Mutating a minibinder against a HigA family antidote protein

The target is the addiction module antidote protein, HigA family, from Nitrospirota bacterium.

Target sequence: MVTIGHLLEHPGVILKEEFMEPLGISQSRLAREIGVSFVRINEIVRRKRGFTPDTAIRVAKYFGNTPQFWLHWQSNYDLQKTLSAHKKEYRRIPSLDHAVGQ

Starting minibinder: MSEEYERYKNMLSYLREAFEEAGLSAQDQVEFVVFYRKYMRENGRKGSLHEPKTEEEFEERKELVADFIEKKLEEKAEEEAEQ

Co-folded model of the target and the binder:
């Protein structure tokens, strides 16, 4: 039994506050060095855009962590947000026979 | 400054290597960062995980990582024993 139990921040917050700011990396510098538009970085940091696999690979290469870190963060955030917003709707979905899923 | 502090002062490599050594996943690293940020907020403290400004801060953060990893491994072992 393992869950992200409570509030997950948008991965753009993590990028900004745990990676860029402590290391003195500006949005324009990051965008230039990983080969993406400034707009893409700006929108991620402002919580308007999520991490794609391409962005996750580029950012992970630059900072020395893994693409899976960013993609898991994005996925957990999206899942938590979606479940929260539509809880009653999802509760109504029937399950196919448990024996078939084996 | 110790060689370990100079090598790992931004903590990025330290975290990756520590979790890999323990056989823990990138998901476990996400959970650690969530834990760390909550810990700092609850204690009214500031400072990012990834750039300790002193060797003392580096050692403190190393201990948090180690304690988290130990606890995670204990939880997994207990779950296996109770199946």
């Amino acid at each position: 039994m393992v869950t992200i139990g409570h509030l997950l921040e948008h991965p753009g917050v993590i990028l900004k506050e745990e990676f860029m700011e402590p290391l003195g990396i500006s949005q324009s510098r990051l965008a230039r060095e990983i080969g993406v538009s400034f707009v893409r970085i700006n929108e991620i940091v402002r919580r308007k855009r999520g991490f794609t696999p391409d962005t996750a690979i580029r950012v992970a290469k630059y900072f020395g962590n893994t693409p899976q870190f960013w993609l898991h963060w994005q996925s957990n955030y999206d899942l938590q947000k979606t479940l929260s917003a539509h809880k009653k709707e999802y509760r109504r979905i029937p399950s196919l026979d448990h024996a078939v899923g084996q | 400054m110790s060689e370990e502090y100079e090598r790992y002062k931004n903590m990025l490599s330290y975290l990756r290597e520590a979790f890999e050594e323990a056989g823990l996943s990138a998901q476990d690293q996400v959970e650690f960062v969530v834990f760390y940020r909550k810990y700092m907020r609850e204690n009214g403290r500031k400072g990012s995980l990834h750039e300790p400004k002193t060797e003392e801060e580096f050692e403190e953060r190393k201990e948090l990582v180690a304690d988290f990893i130990e606890k995670k491994l204990e939880e997994k072992a207990e779950e296996e024993a109770e199946q």

All structures and binding effects here are computational predictions, not experimental measurements.

Round 1 tries E4->A. Judged against the starting design, the variant's predicted hold on the target is firmer. E4, in the binder's first helix, has no lasting contact, while alanine grazes target P22 and L23. Binder Y8 also gains a hydrogen bond to the backbone of target F63. A small, uncharged residue may let the helix settle against this nonpolar patch. The mutation is kept.

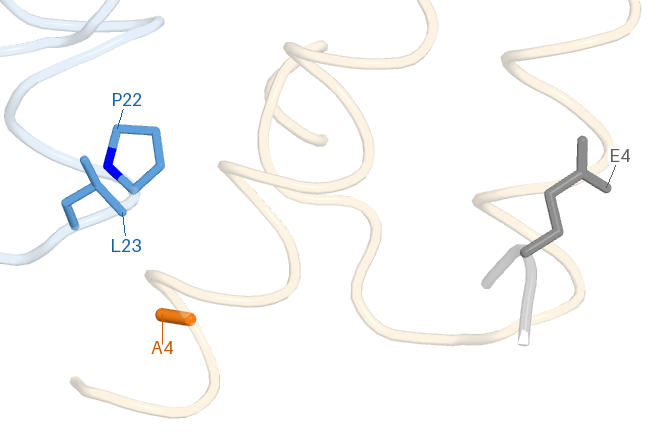
E4->A near target P22 and L23, with the old binder laid onto the new pose, the old side chain gray, the new one orange and target residues blue. These views use one predicted model apiece and draw its polar contacts as dashes; a bond that most other predictions lack is treated as absent in the text.

In round 2, the Y8->R change is predicted to hurt binding badly. Y8, also in the first helix, lies against target F19 and L23 and bonds to the F63 backbone. Arginine meets only P22 and L23, and binder L12 and K38 lose their contacts with target G64 and H6. A charged chain is probably a poor substitute for a ring on this hydrophobic surface. Y8 stays.

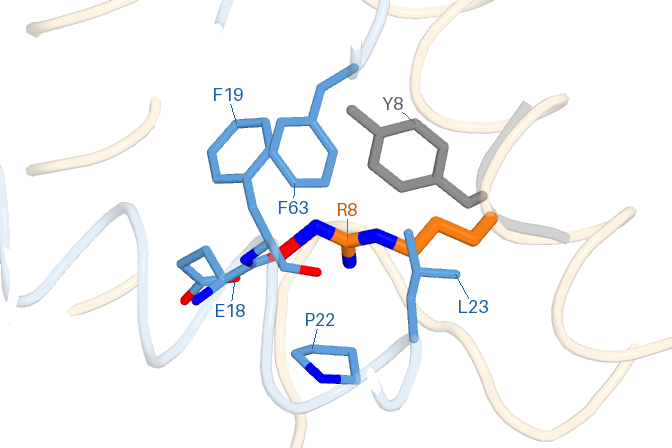
Y8->R with target E18, F19, P22, L23 and F63.

Round 3 tests A4->Y, which, per the model, probably lowers affinity. Tyrosine gives up alanine's light touch on target P22 and L23 and finds no replacement, while binder Y8 comes off target F19. Since alanine outperforms both glutamate and tyrosine, this position seems to suit a small residue. A4 stays.

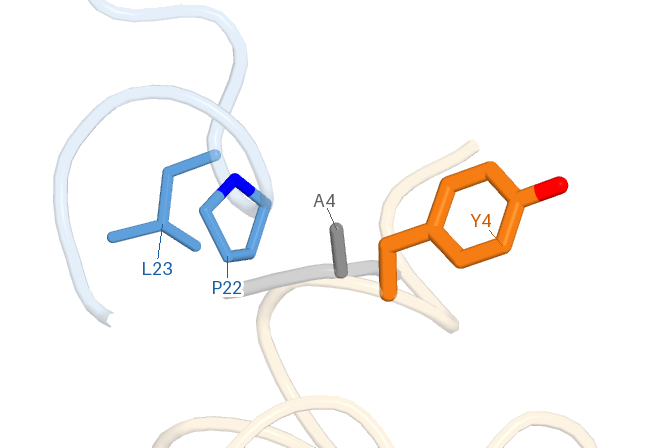
A4->Y with target P22 and L23.

Round 4 brings Y8->F. Taken alone, this variant may well bind more tightly than the best design so far, the model predicts. Without the hydroxyl, the hydrogen bond to the target's F63 backbone disappears, but the ring nestles against F19, L23 and F63. Nonpolar contact apparently matters more here than that bond. F8 is carried forward.

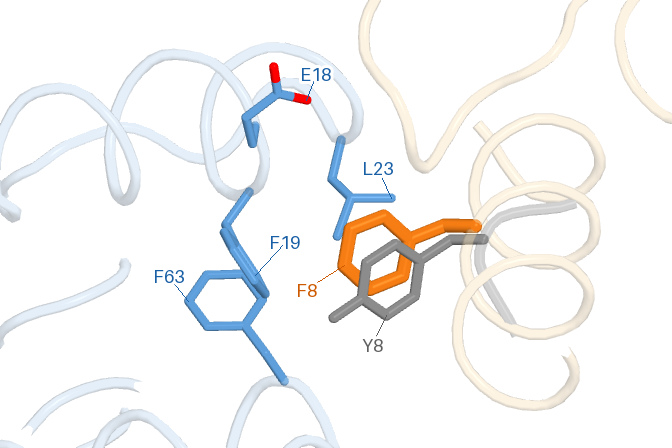
Y8->F with target E18, F19, L23 and F63.

In round 5, the R16->K variant looks, in the prediction, like neither a better nor a worse binder than the best design so far. R16, in the first helix, donates a hydrogen bond to the backbone of target G64. Lysine only brushes G64, and binder K38 leaves target H6. The arginine's bond seems to add little overall. Lysine is not adopted.

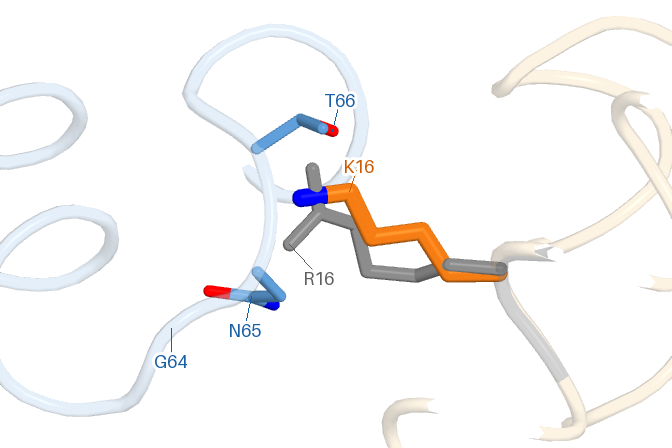
R16->K with target G64, N65 and T66.

Round 6 tries F8->V. Judged against the best design so far, its modelled hold is looser. Valine touches target P22 and L23 but misses F19 and F63. Binder L12 shifts from target G64 to F19, and binder H50 gains a backbone hydrogen bond to target E18, without making up the loss. Being hydrophobic is apparently not enough; position 8 also needs a ring's reach. F8 stays.

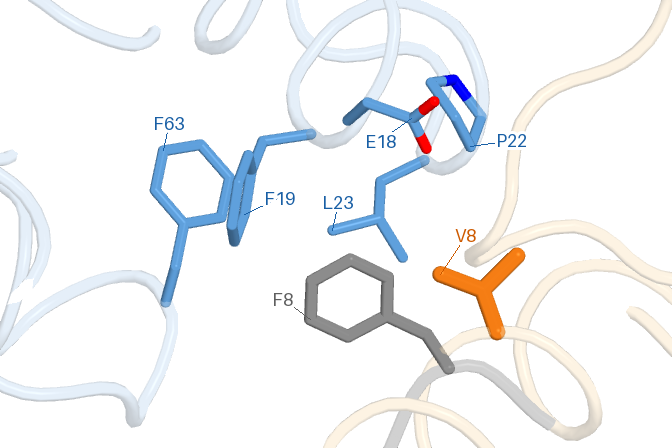
F8->V with target E18, F19, P22, L23 and F63.

In round 7, the V34->I change is computed to be neutral for binding. V34, in the binder's second helix, sits against target I4, L8 and W73. Isoleucine keeps L8 and W73 but loses I4, and binder K38 loses target H6. This hydrophobic site seems to accept either branched residue, with no reward for the extra carbon. V34 stays.

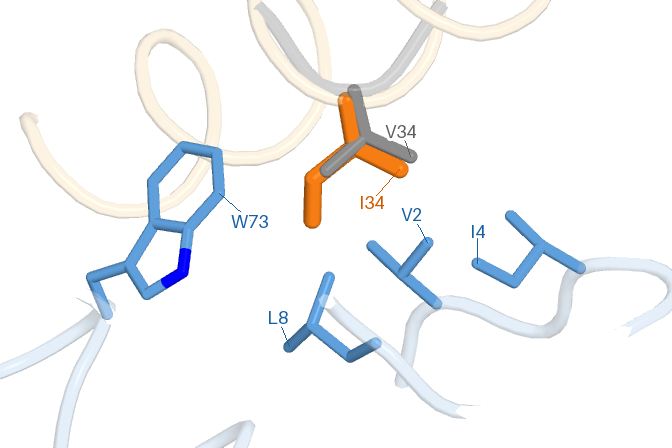
V34->I with target V2, I4, L8 and W73.

Round 8 tests L49->K, which, per the model, probably weakens affinity. L49, in a binder loop, hydrogen-bonds through its backbone to target E18. Lysine holds no lasting contact, and neighboring H50 loses its hold on target E18 and F19. New contacts from binder F8, L12 and R37 do not compensate. Lysine could form the same backbone bond, so the loss suggests that leucine helps position the loop. L49 stays.

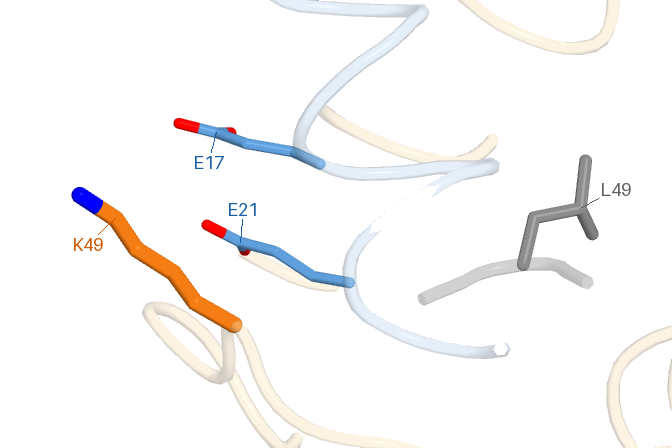
L49->K with target E17 and E21, the old binder laid onto the new pose.

Round 9 brings Y5->L. On its own, this variant is expected to bind about as tightly as the best design so far. Both side chains rest on target L23 from the first helix, so that contact apparently needs no ring. Binder E31 and K38 lose touch with target V2 and H6 at no evident cost. Y5 stays.

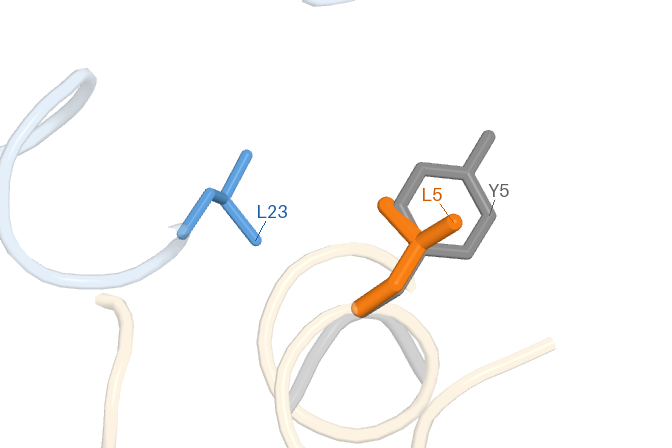
Y5->L with target L23.

In round 10, the K38->N variant looks, by prediction, no better or worse than the best design so far. K38, in the second helix, leans on target H6. Asparagine keeps that contact and adds a hydrogen bond, while binder E31 leaves target V2. The new bond may merely replace one to water. K38 stays.

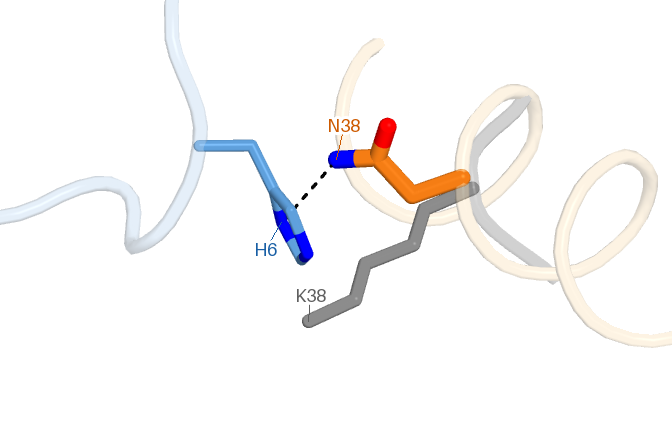
K38->N with target H6.

Round 11 tries R16->L. Compared with the best design so far, its predicted grip is firmer. Leucine gives up the hydrogen bond to the target's G64 backbone and only skims G64 and N65, while binder E31 gains contact with target I4. These contacts do not clearly explain the gain. Since lysine made no difference, shedding the charge or a long, flexible chain may be what helps. L16 is carried forward.

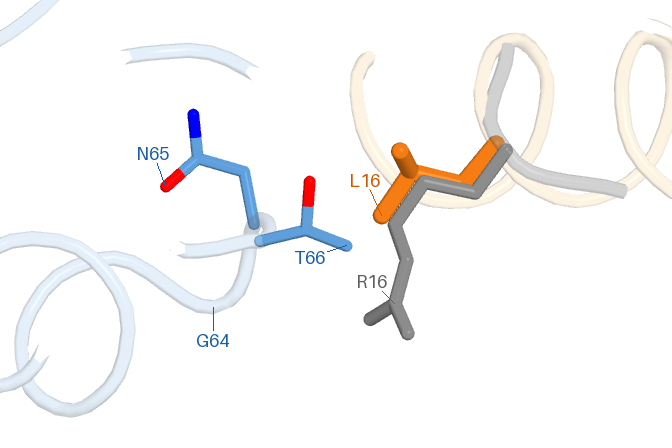
R16->L with target G64, N65 and T66.

In round 12, the F8->Q change is predicted to hurt binding greatly. In this design the ring lies on target F19 and L23, and glutamine keeps only L23. Binder Y5, E31 and H50 also lose their links to target L23, I4 and E18, respectively. Like arginine, a flexible polar chain seems unable to anchor the helix here. F8 stays.

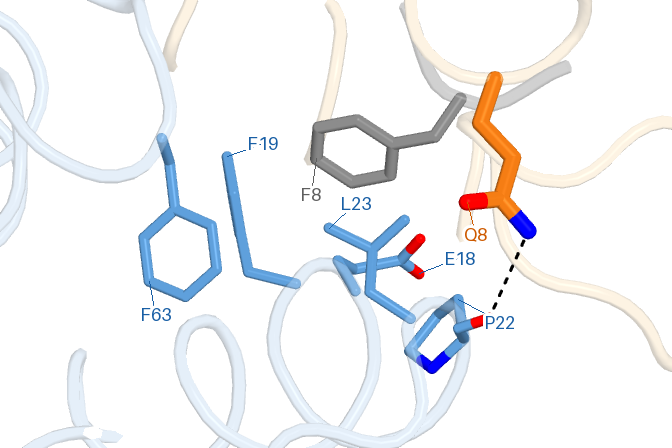
F8->Q with target E18, F19, P22, L23 and F63.

Round 13 tests E31->D, which, per the model, probably does not alter affinity. E31, in the second helix, touches target I4, whereas the shorter aspartate makes no lasting contact. An acidic side chain beside an isoleucine presumably contributes little to begin with. E31 stays.

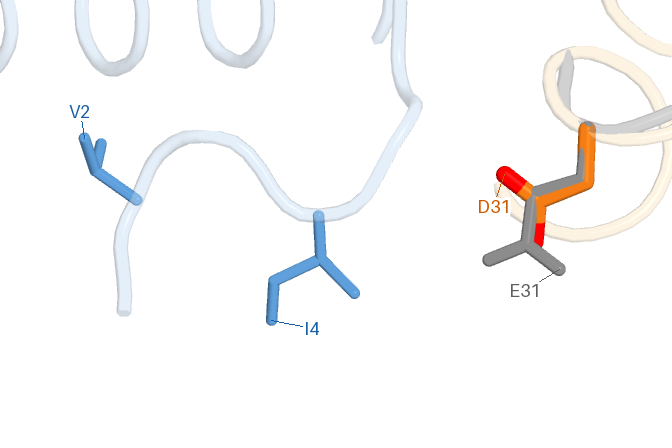
E31->D with target V2 and I4.

Round 14 brings E51->Q. Taken alone, it may well match the best design so far in predicted affinity. E51, in the binder loop, rests against target P22. Glutamine does too, and its amide donates a hydrogen bond to the P22 backbone. As at position 38, competition from water may cancel the benefit. E51 stays.

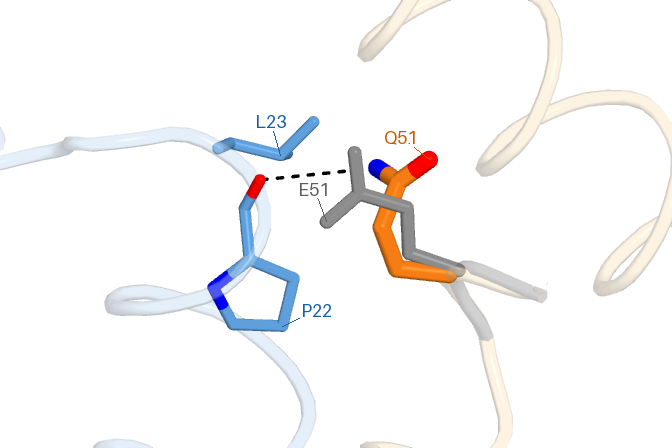
E51->Q with target P22 and L23.

In round 15, the E31->K variant looks, in the model, like neither a stronger nor a weaker binder than the best design so far. Lysine drops the contact with target I4 and makes no other. With both shortening and charge reversal tolerated, position 31 appears peripheral. E31 stays.

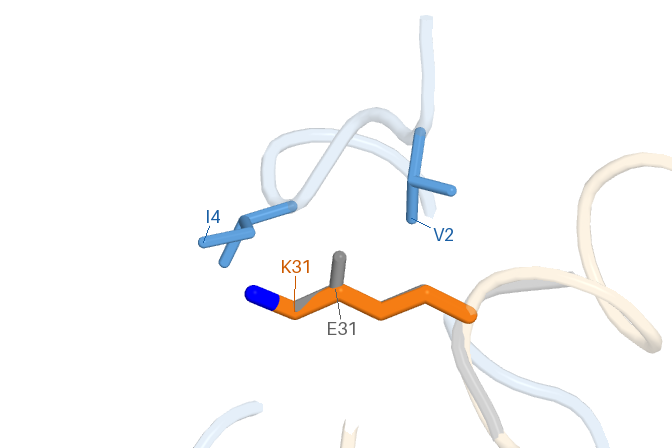
E31->K with target V2 and I4.

Round 16 tries A26->W. Judged against the best design so far, its predicted hold is looser. A26, in the second helix, sits against target Q68, and tryptophan spreads over T66, Q68 and H72. The wider contact does not explain the decline, though a bulky ring may fit awkwardly among these polar residues. A26 stays.

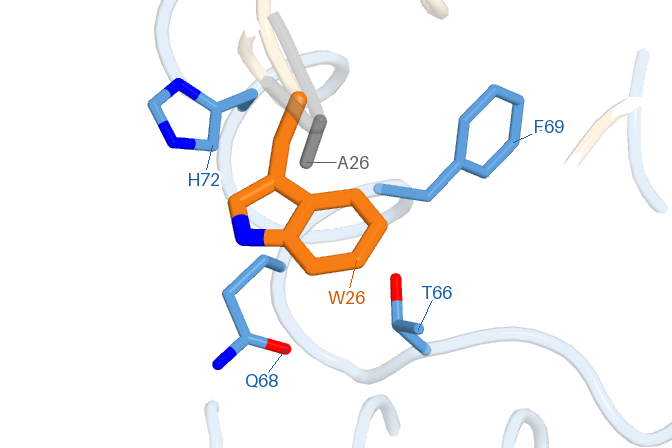
A26->W with target T66, Q68, F69 and H72.

The best design overall comes from round 11 and carries E4->A/Y8->F/R16->L. It is predicted to bind far better than the starting design, with a confidently modelled interface.

Final minibinder: MSEAYERFKNMLSYLLEAFEEAGLSAQDQVEFVVFYRKYMRENGRKGSLHEPKTEEEFEERKELVADFIEKKLEEKAEEEAEQ

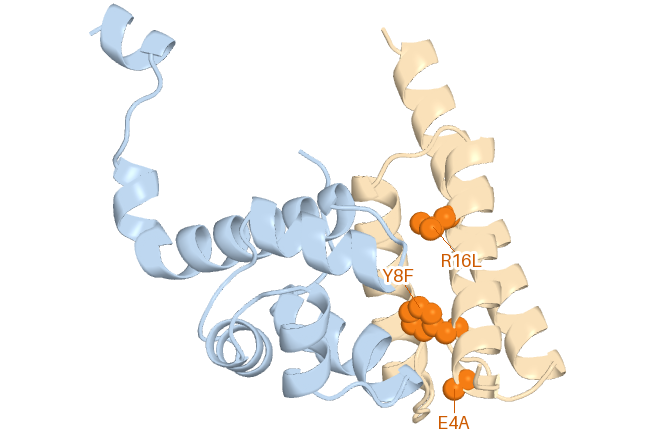
The final complex, with the target pale blue, the binder pale orange and side chains that differ from the start as orange spheres.

For this target, the predictions favor a nonpolar aromatic ring at binder position 8 against target F19 and L23, a small residue at 4, and leucine over a long cation at 16. They also favor keeping L49, which appears to hold the binder loop against target E18 and F19. Position 34 accepts valine or isoleucine against target W73, and positions 5, 31, 38 and 51 tolerate the replacements tried.

Other parts of the modelled interface were never mutated, so their importance is inferred from contacts alone. Hydrophobic binder V30 and V33 cover target F69 and W73, and binder Q27 hydrogen-bonds to target N76. Positively charged binder R37 forms salt bridges with target E9, E17 and E18, with binder R41 also pairing with E9.

The predictions argue against charged, flexible polar or small side chains at 8, large rings at 4 and 26, and lysine at 49. They also caution against counting on an extra hydrogen bond or a wider contact to improve binding.